Target, an excisionase family DNA binding protein from Eubacteriales: MDKELLAYKRKLEERLSDKPLWEKECLTVDEAAEYSGIGRTKIRELIRKKKCPFVTQMGTQYFIVRKKFDSYIEKQTHI

Starting antibody Fv, numbered sequentially along each chain: VH: DVQLQESGPGLVKPSQSLSLTCSVTGYSISNTGPWSWIRQFPGNKLEWMGYIDSKGKTGFNPSLKSRFSITRDTSKNQFFLKLNSVTTEDTATYYCTRGHLGGPRAKFWGQGTSVTVSS VL: DIQLTQTTSSLSASLGDRVTISCRASQDIRDYLNWYQQKPDGTVKLLIYYASNLASGVPSRFTASGSGRDYSLAISNLEQEDIATYFCQQDRSLPVTFGGGTKLEIK

This is the structural model for those sequences.
């Protein structure tokens, strides 16, 4: 309606655009790996953790919310 | 720890090309960037010039048009600025930077190198 | 291009004061606003990213807020080491652009 619908529209607009990864609000696992330099296996490990703060689901696919991903990574000491 | 250091001539004549080197230690430039050039004019105005990423892709400030290029030598862990057809308006302190968390906000900055364009 | 305006170009304050520095964008930049500190020797440090997040190693007396087009940086309990020029910067879209800077002096 509402914040969730607005977030969905933004994600769709990014899928249709040709912009750099750092201009996208949502990333696939592959995009997040390229963007961050963190391996795909490690990112999938983080997603599997209970209540992962940076993942969202759109249909059957998981997406990484870049702002939340950045904040999470910045707070970690062991990645 | 990542460290960046600019080097190159401090004085360039108008119409010539300016070439600067950024030497990086403590981190491979083949890893996540972006690796960027930012300059600061007299009067403190900052201008982002452009970047090269870990895969060698580049993007430039349109204000520099085709005068500006960035290249790299991954075996030396260096990236380079070339600015053609300089004028006195290109007089500035030039910084090389590495982005924060894969984005273009600059977490790591070199010390800056002063370049004067004068006859 | 997205323009950033820092209307105050310089300000003076006393040790222990709280100061606020403003930054206004020419359009909504959706919190893609960062703050940098440049010391008199030219050394530059990232202070704040995504409008309000404190970067690693930055003292907690630095805080920031804002949204849309209007953003601010606040410095509490001013110390001598806070003598610097403060720049806002947007990375919502290329080209990356900076504000004109606000020079802070301590009297």
């Amino acid at each position: 309606m509402d914040k969730e619908l607005l977030a969905y529209k933004r994600k769709l607009e990014e899928r249709l655009s040709d912009k750099p990864l750092w201009e996208k609000e949502c990333l696939t696992v592959d995009e997040a790996a390229e963007y961050s330099g963190i391996g795909r296996t490690k990112i999938r490990e983080l997603i599997r953790k209970k209540k992962c703060p940076f993942v969202t689901q759109m249909g059957t696919q998981y997406f990484i919310v870049r702002k939340k991903f950045d904040s999470y990574i910045e707070k970690q000491t062991h990645i | 720890d990542v460290q960046l250091q600019e080097s190159g001539p401090g004085l360039v004549k108008p119409s010539q090309s300016l070439s600067l080197t950024c030497s990086v230690t403590g981190y491979s430039i083949s890893n996540t960037g972006p690796w960027s050039w930012i300059r600061q004019f007299p009067g403190n105005k900052l201008e982002w010039m452009g970047y090269i990423d870990s895969k060698g892709k580049t993007g430039f400030n349109p204000s520099l048009k085709s005068r500006f290029s960035i290249t790299r030598d991954t075996s030396k862990n260096q990236f380079f600025l070339k600015l053609n057809s300089v004028t006195t308006e290109d007089t500035a302190t030039y910084y090389c930077t590495r982005g924060h968390l894969g984005g273009p906000r600059a977490k790591f900055w070199g010390q800056g190198t002063s370049v004067t364009v004068s006859s | 291009d997205i323009q950033l305006t820092q209307t105050t170009s310089s300000l003076s304050a006393s040790l222990g004061d709280r100061v606020t520095i403003s930054c206004r964008a020419s359009q909504d930049i959706r919190d893609y606003l960062n703050w940098y500190q440049q010391k008199p020797d030219g050394t530059v440090k990232l202070l704040i990213y995504y409008a309000s997040n404190l970067a690693s190693g930055v003292p907690s007396r630095f805080t920031a807020s804002g949204s849309g087009r209007d953003y601010s940086l606040a410095i509490s309990n001013l110390e001598q080491e806070d003598i610097a020029t403060y720049f806002c910067q947007q990375d919502r879209s290329l080209p990356v652009t900076f504000g004109g800077g606000t020079k802070l002096e301590i009297k």

All structures and binding effects described here are computed predictions, not measurements.

## Variant 1

Q: Evaluate the effect of heavy-chain T32V with light-chain Y50Q on affinity for the target.

A: Predicted affinity increases. Heavy-chain Val32 loses threonine's backbone hydrogen bonds but still rests against target Ser36. Light-chain Gln50 trades hydrogen bonds to target Arg66 and Asp70 for one to the Lys67 backbone. The benefit may be indirect, as heavy-chain Leu101 now packs against target Tyr35 and Ser36. Both substitutions enter the parent sequence.

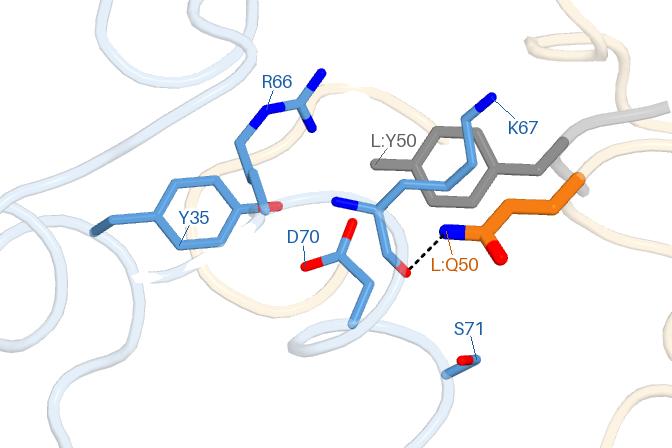
Light-chain Y50Q, old side chain gray and new orange, with target Arg66, Lys67 and Asp70 in blue. Here and below, any dashes link polar atoms that lie close in one sampled model; the discussion ignores those that don't recur across predictions.

## Variant 2

Q: What's heavy-chain Y51V/H100R likely to do to binding?

A: Likely diminish it greatly. No reliable complex emerges. In the parent sequence, heavy-chain His100 hydrogen-bonds to target Glu74, and heavy-chain Tyr51 grazes target Trp22. Arginine complements glutamate's charge but may fit poorly here, though either substitution could be responsible.

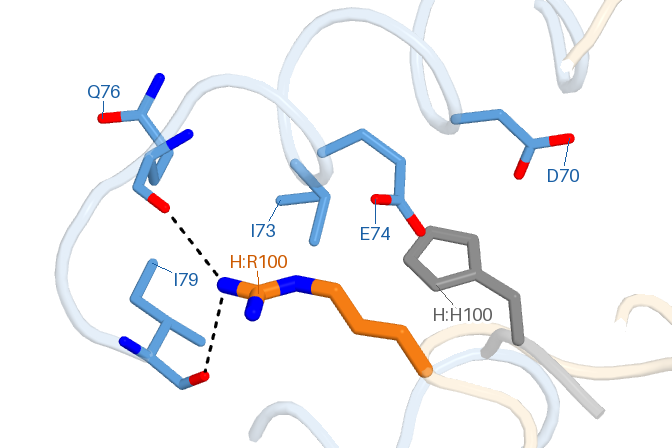
The heavy-chain H100R site, with target Asp70, Ile73 and Glu74.

## Variant 3

Q: Does heavy-chain H100K with light-chain R30H/Y32E undermine what the parent sequence already does well?

A: Yes, it undermines predicted binding. Heavy-chain Lys100 scarcely reaches target Glu74. Light-chain Glu32 gains salt bridges to target Arg66 and Lys67, but both light-chain positions let go of target Glu25. The new charge pairs apparently cannot repay these losses.

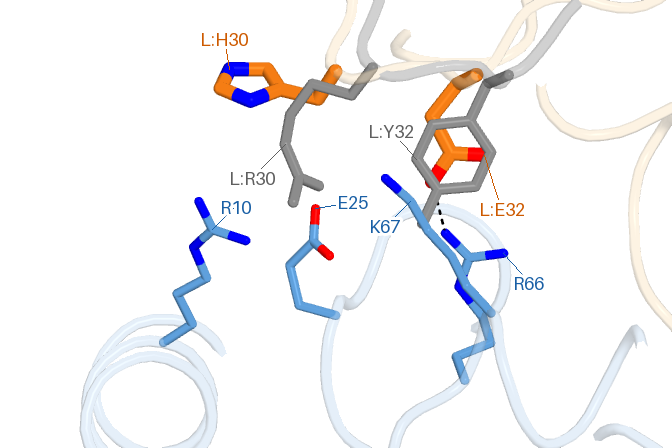
Light-chain R30H/Y32E, with target Glu25, Arg66 and Lys67.

## Variant 4

Q: Evaluate how heavy-chain H100T/L101F with light-chain R92V affects affinity.

A: Computed affinity decreases. Heavy-chain Thr100 loses the hydrogen bond to target Glu74, and heavy-chain Phe101 keeps most of leucine's packing but misses target Ser36. Target Glu25 loses its contacts with light-chain positions 92 and 32. A looser hold on both glutamates is a plausible cause.

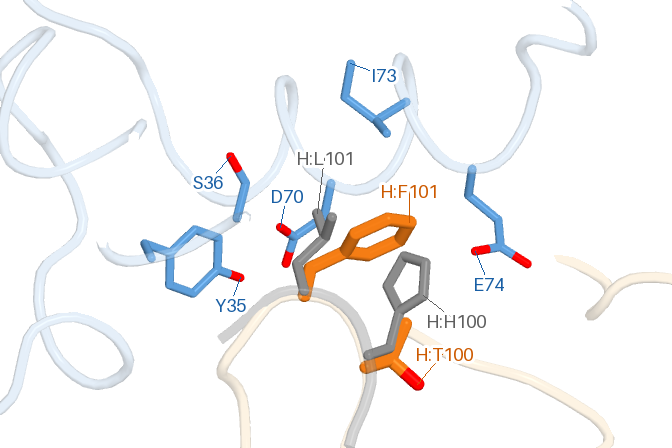
Heavy-chain H100T/L101F, with target Tyr35, Ser36, Ile73 and Glu74.

## Variant 5

Q: What's heavy-chain V32Q/Y51M with light-chain Y49N likely to do to binding?

A: Likely weaken it severely. The antibody cannot be placed with confidence, so its new contacts are unknown. Removing the light-chain Tyr49 ring from target Ser71 and Glu74 may cost packing, as may replacing heavy-chain Val32 beside target Ser36.

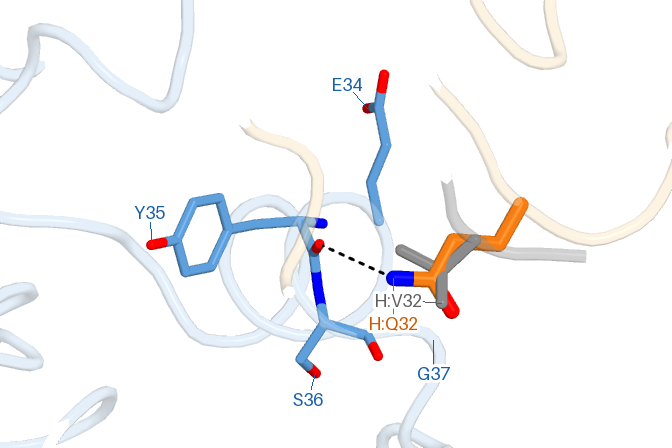
The heavy-chain V32Q site, with target Tyr35, Ser36 and Gly37.

## Variant 6

Q: Does heavy-chain R105W with light-chain R30N/L94F undermine the parent sequence's strengths?

A: Yes, modelled binding weakens. Two salt bridges disappear: heavy-chain Arg105 to target Asp70, and light-chain Arg30 to target Glu25. Light-chain Phe94 reproduces leucine's contacts with target Trp22 and Glu23, so the missing charges seem the likelier explanation.

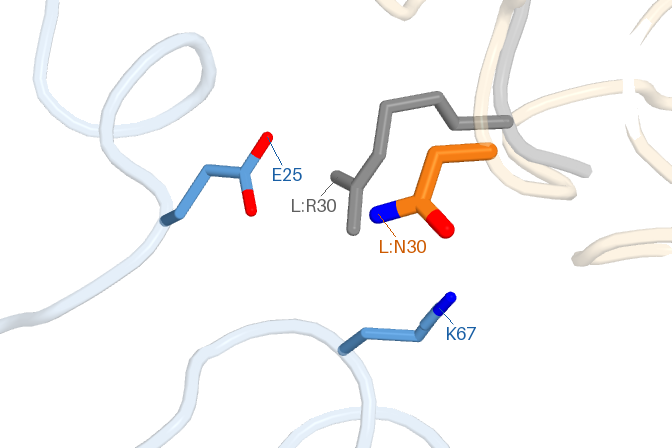
Light-chain R30N, with target Glu25 and Lys67.

## Variant 7

Q: Evaluate the effect of heavy-chain G102M with light-chain S93R on affinity.

A: There is no discernible effect on predicted affinity. Heavy-chain Met102 keeps glycine's backbone hydrogen bond to target Tyr35 and adds packing there and on Glu34. Light-chain Arg93 leans on target Glu23 but approaches the positive Lys19, so repulsion may offset the gains. The parent sequence stays unchanged.

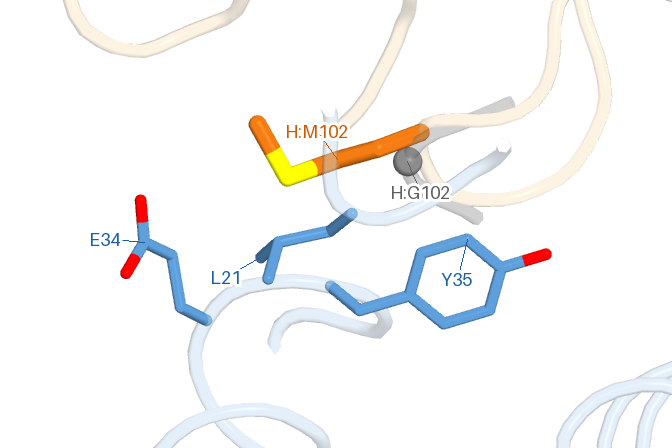
Heavy-chain G102M, with target Leu21, Glu34 and Tyr35.

## Variant 8

Q: What's heavy-chain G103R/R105Y likely to do to binding?

A: Likely diminish it sharply. There is no dependable structure to inspect. Tyrosine cannot reproduce the salt bridge from heavy-chain Arg105 to target Asp70, and a long arginine replacing glycine may crowd the loop near target Trp22 and Tyr35.

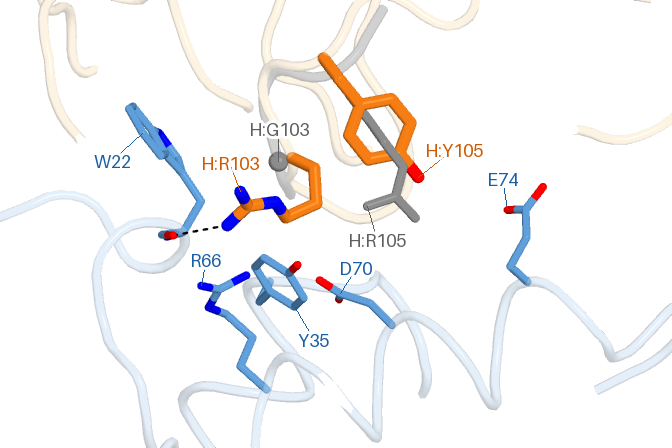
The heavy-chain G103R/R105Y sites, with target Trp22, Tyr35 and Asp70.

## Variant 9

Q: Does heavy-chain L101Q/G102S/P104M undermine what the parent sequence does well?

A: Yes, predicted binding suffers badly, and no convincing arrangement is found. Polar glutamine probably suits the patch around target Tyr35 and Ile73 less well than leucine. Replacing heavy-chain Pro104, which rests on target Trp22, and the flexible heavy-chain Gly102 may also reshape the loop.

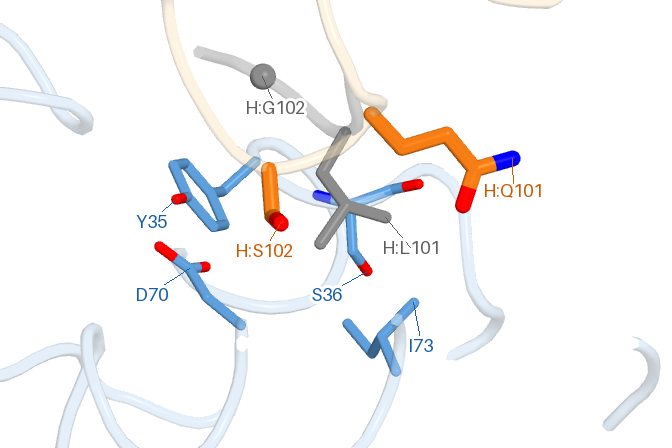
The heavy-chain L101Q/G102S sites, with target Tyr35, Ser36, Asp70 and Ile73.

## Variant 10

Q: Evaluate how heavy-chain S54Y with light-chain S56R affects affinity.

A: Modelled affinity increases. The longer side chains appear to span gaps that the serines leave open. Heavy-chain Tyr54 lies against target Glu34 and hydrogen-bonds to its backbone, while light-chain Arg56 bonds to the backbones of target Glu74 and Gln76. Heavy-chain Tyr51 also gains a hydrogen bond to target Trp22. Both substitutions join the parent sequence.

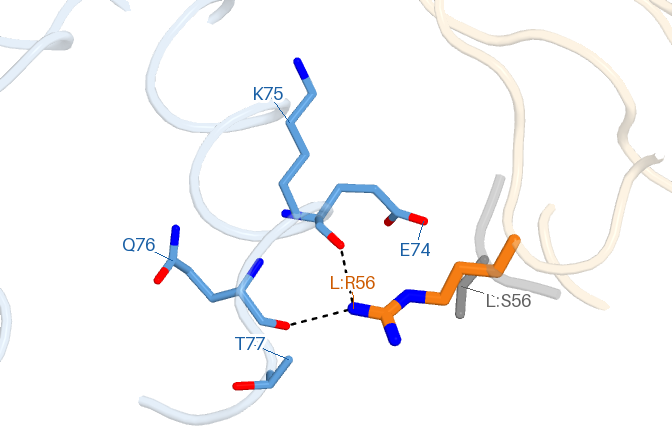
Light-chain S56R, with target Glu74, Lys75 and Gln76.

## Variant 11

Q: What's heavy-chain G103A with light-chain R30Q/S93T likely to do to binding?

A: Likely diminish it. Light-chain Gln30 keeps its backbone hydrogen bond to target Lys67 but, like histidine and asparagine earlier, loses the salt bridge to target Glu25. That loss probably matters, since heavy-chain Ala103 and light-chain Thr93 only skim the target, as their predecessors do.

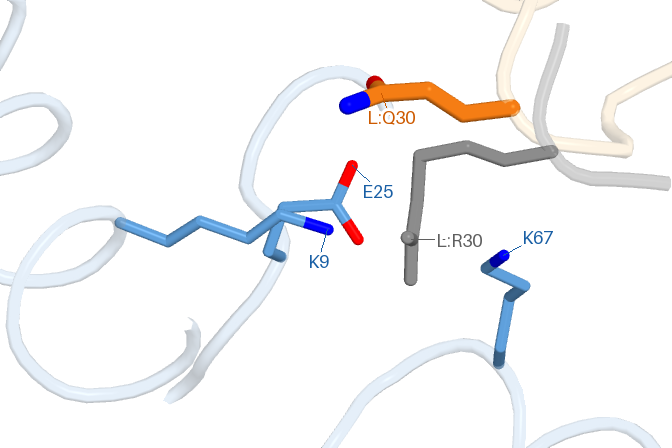
Light-chain R30Q, with target Lys9, Glu25 and Lys67.

## Variant 12

Q: Does heavy-chain G102R with light-chain Y32H/N53H undermine the parent sequence's hold on the target?

A: Yes, expected binding falls steeply. Without a trustworthy complex, the cause is uncertain. Histidine may fail to match the contacts of light-chain Tyr32 with target Glu25 and Lys67. Bulk alone at heavy-chain position 102 is a weaker explanation, because methionine appears tolerated there.

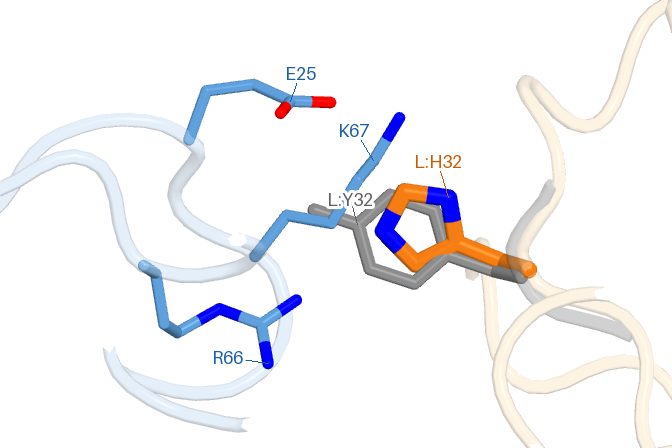
Light-chain Y32H laid onto the parent sequence's pose, with target Glu25, Arg66 and Lys67.

## Variant 13

Q: Evaluate the effect of heavy-chain G59E/H100F with light-chain Y49W on affinity.

A: Predicted affinity increases. Heavy-chain Phe100 gives up histidine's hydrogen bonds to target Asp70 and Glu74, but still packs against both and adds Ile73. Light-chain Trp49 covers target Asp70 as well as Ser71 and Glu74, while heavy-chain Glu59 only brushes target Pro20. Broader ring contact along the helix seems to outweigh the lost bonds. All three substitutions enter the parent sequence.

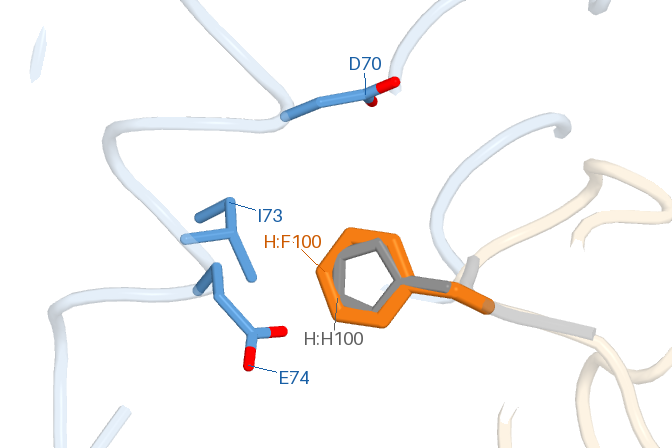
Heavy-chain H100F, with target Asp70, Ile73 and Glu74.

## Variant 14

Q: What's heavy-chain L101G with light-chain R56S likely to do to binding?

A: Likely diminish it greatly. Heavy-chain Gly101 offers a backbone hydrogen bond to target Tyr35 but forfeits leucine's packing against target Tyr35, Ser36, Phe69, Asp70 and Ile73, probably leaving a cavity. Light-chain Ser56 loses arginine's hold on target Glu74 and Gln76. Both losses may contribute.

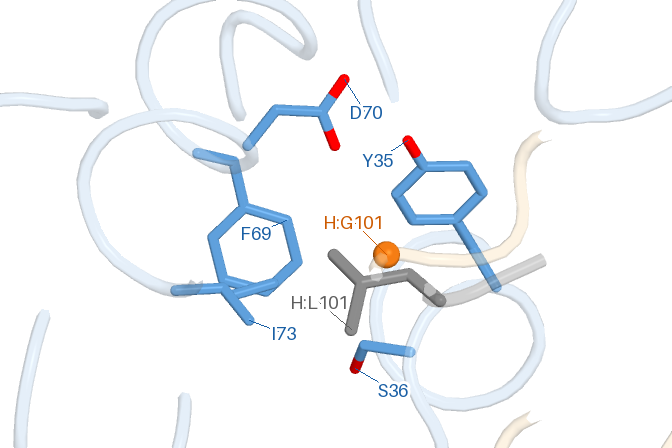
Heavy-chain L101G, with target Tyr35, Phe69 and Ile73.

## Variant 15

Q: Does heavy-chain V32N with light-chain Y32D/W49Y undermine what the parent sequence does well?

A: Yes, computed binding weakens. Heavy-chain Asn32 exchanges packing for hydrogen bonds to the target backbone at Tyr35 and Ser36. Light-chain Asp32 pairs with target Lys67 but loses Glu25 and Arg66. Target Asp70 loses both the packing from light-chain position 49 and its salt bridge with heavy-chain Arg105. The new polar contacts seem a poor trade for aromatic coverage.

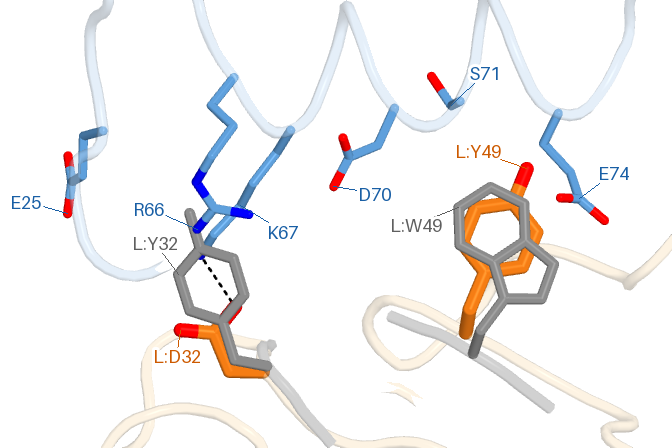
Light-chain Y32D/W49Y, with target Glu25, Lys67, Asp70 and Glu74.

## What the predictions favor

Variant 13 is the best design, with far better predicted binding than the start. It carries heavy-chain T32V/S54Y/G59E/H100F and light-chain Y49W/Y50Q/S56R.

Final sequence: VH: DVQLQESGPGLVKPSQSLSLTCSVTGYSISNVGPWSWIRQFPGNKLEWMGYIDYKGKTEFNPSLKSRFSITRDTSKNQFFLKLNSVTTEDTATYYCTRGFLGGPRAKFWGQGTSVTVSS VL: DIQLTQTTSSLSASLGDRVTISCRASQDIRDYLNWYQQKPDGTVKLLIWQASNLARGVPSRFTASGSGRDYSLAISNLEQEDIATYFCQQDRSLPVTFGGGTKLEIK

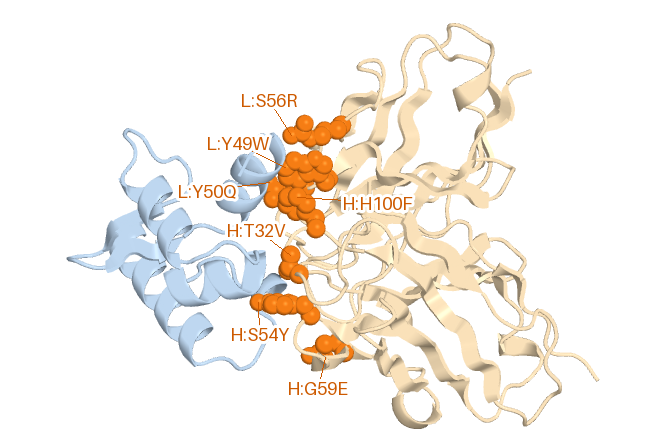
The final complex, target pale blue and binder pale orange, with side chains that differ from the start as orange spheres.

Because every variant combines substitutions, preferences at single positions are inferences. The predictions favor a hydrophobic core: heavy-chain Leu101 against target Tyr35, Phe69 and Ile73, with aromatic heavy-chain Phe100 and light-chain Trp49 along the target helix from Asp70 to Glu74. Heavy-chain Tyr51 and Pro104 and light-chain Leu94 supply packing around target Trp22.

Around that core, they favor arginines facing acids: heavy-chain Arg105 at target Asp70, and light-chain Arg30 and Arg56 at target Glu25 and Glu74, respectively. Tyrosines that both pack and hydrogen-bond suit light-chain position 32 and heavy-chain position 54.

They disfavor glycine or glutamine at heavy-chain position 101, losing the ring at heavy-chain position 100, neutralizing those arginines, and placing an acid at light-chain position 32, even when it forms a new salt bridge.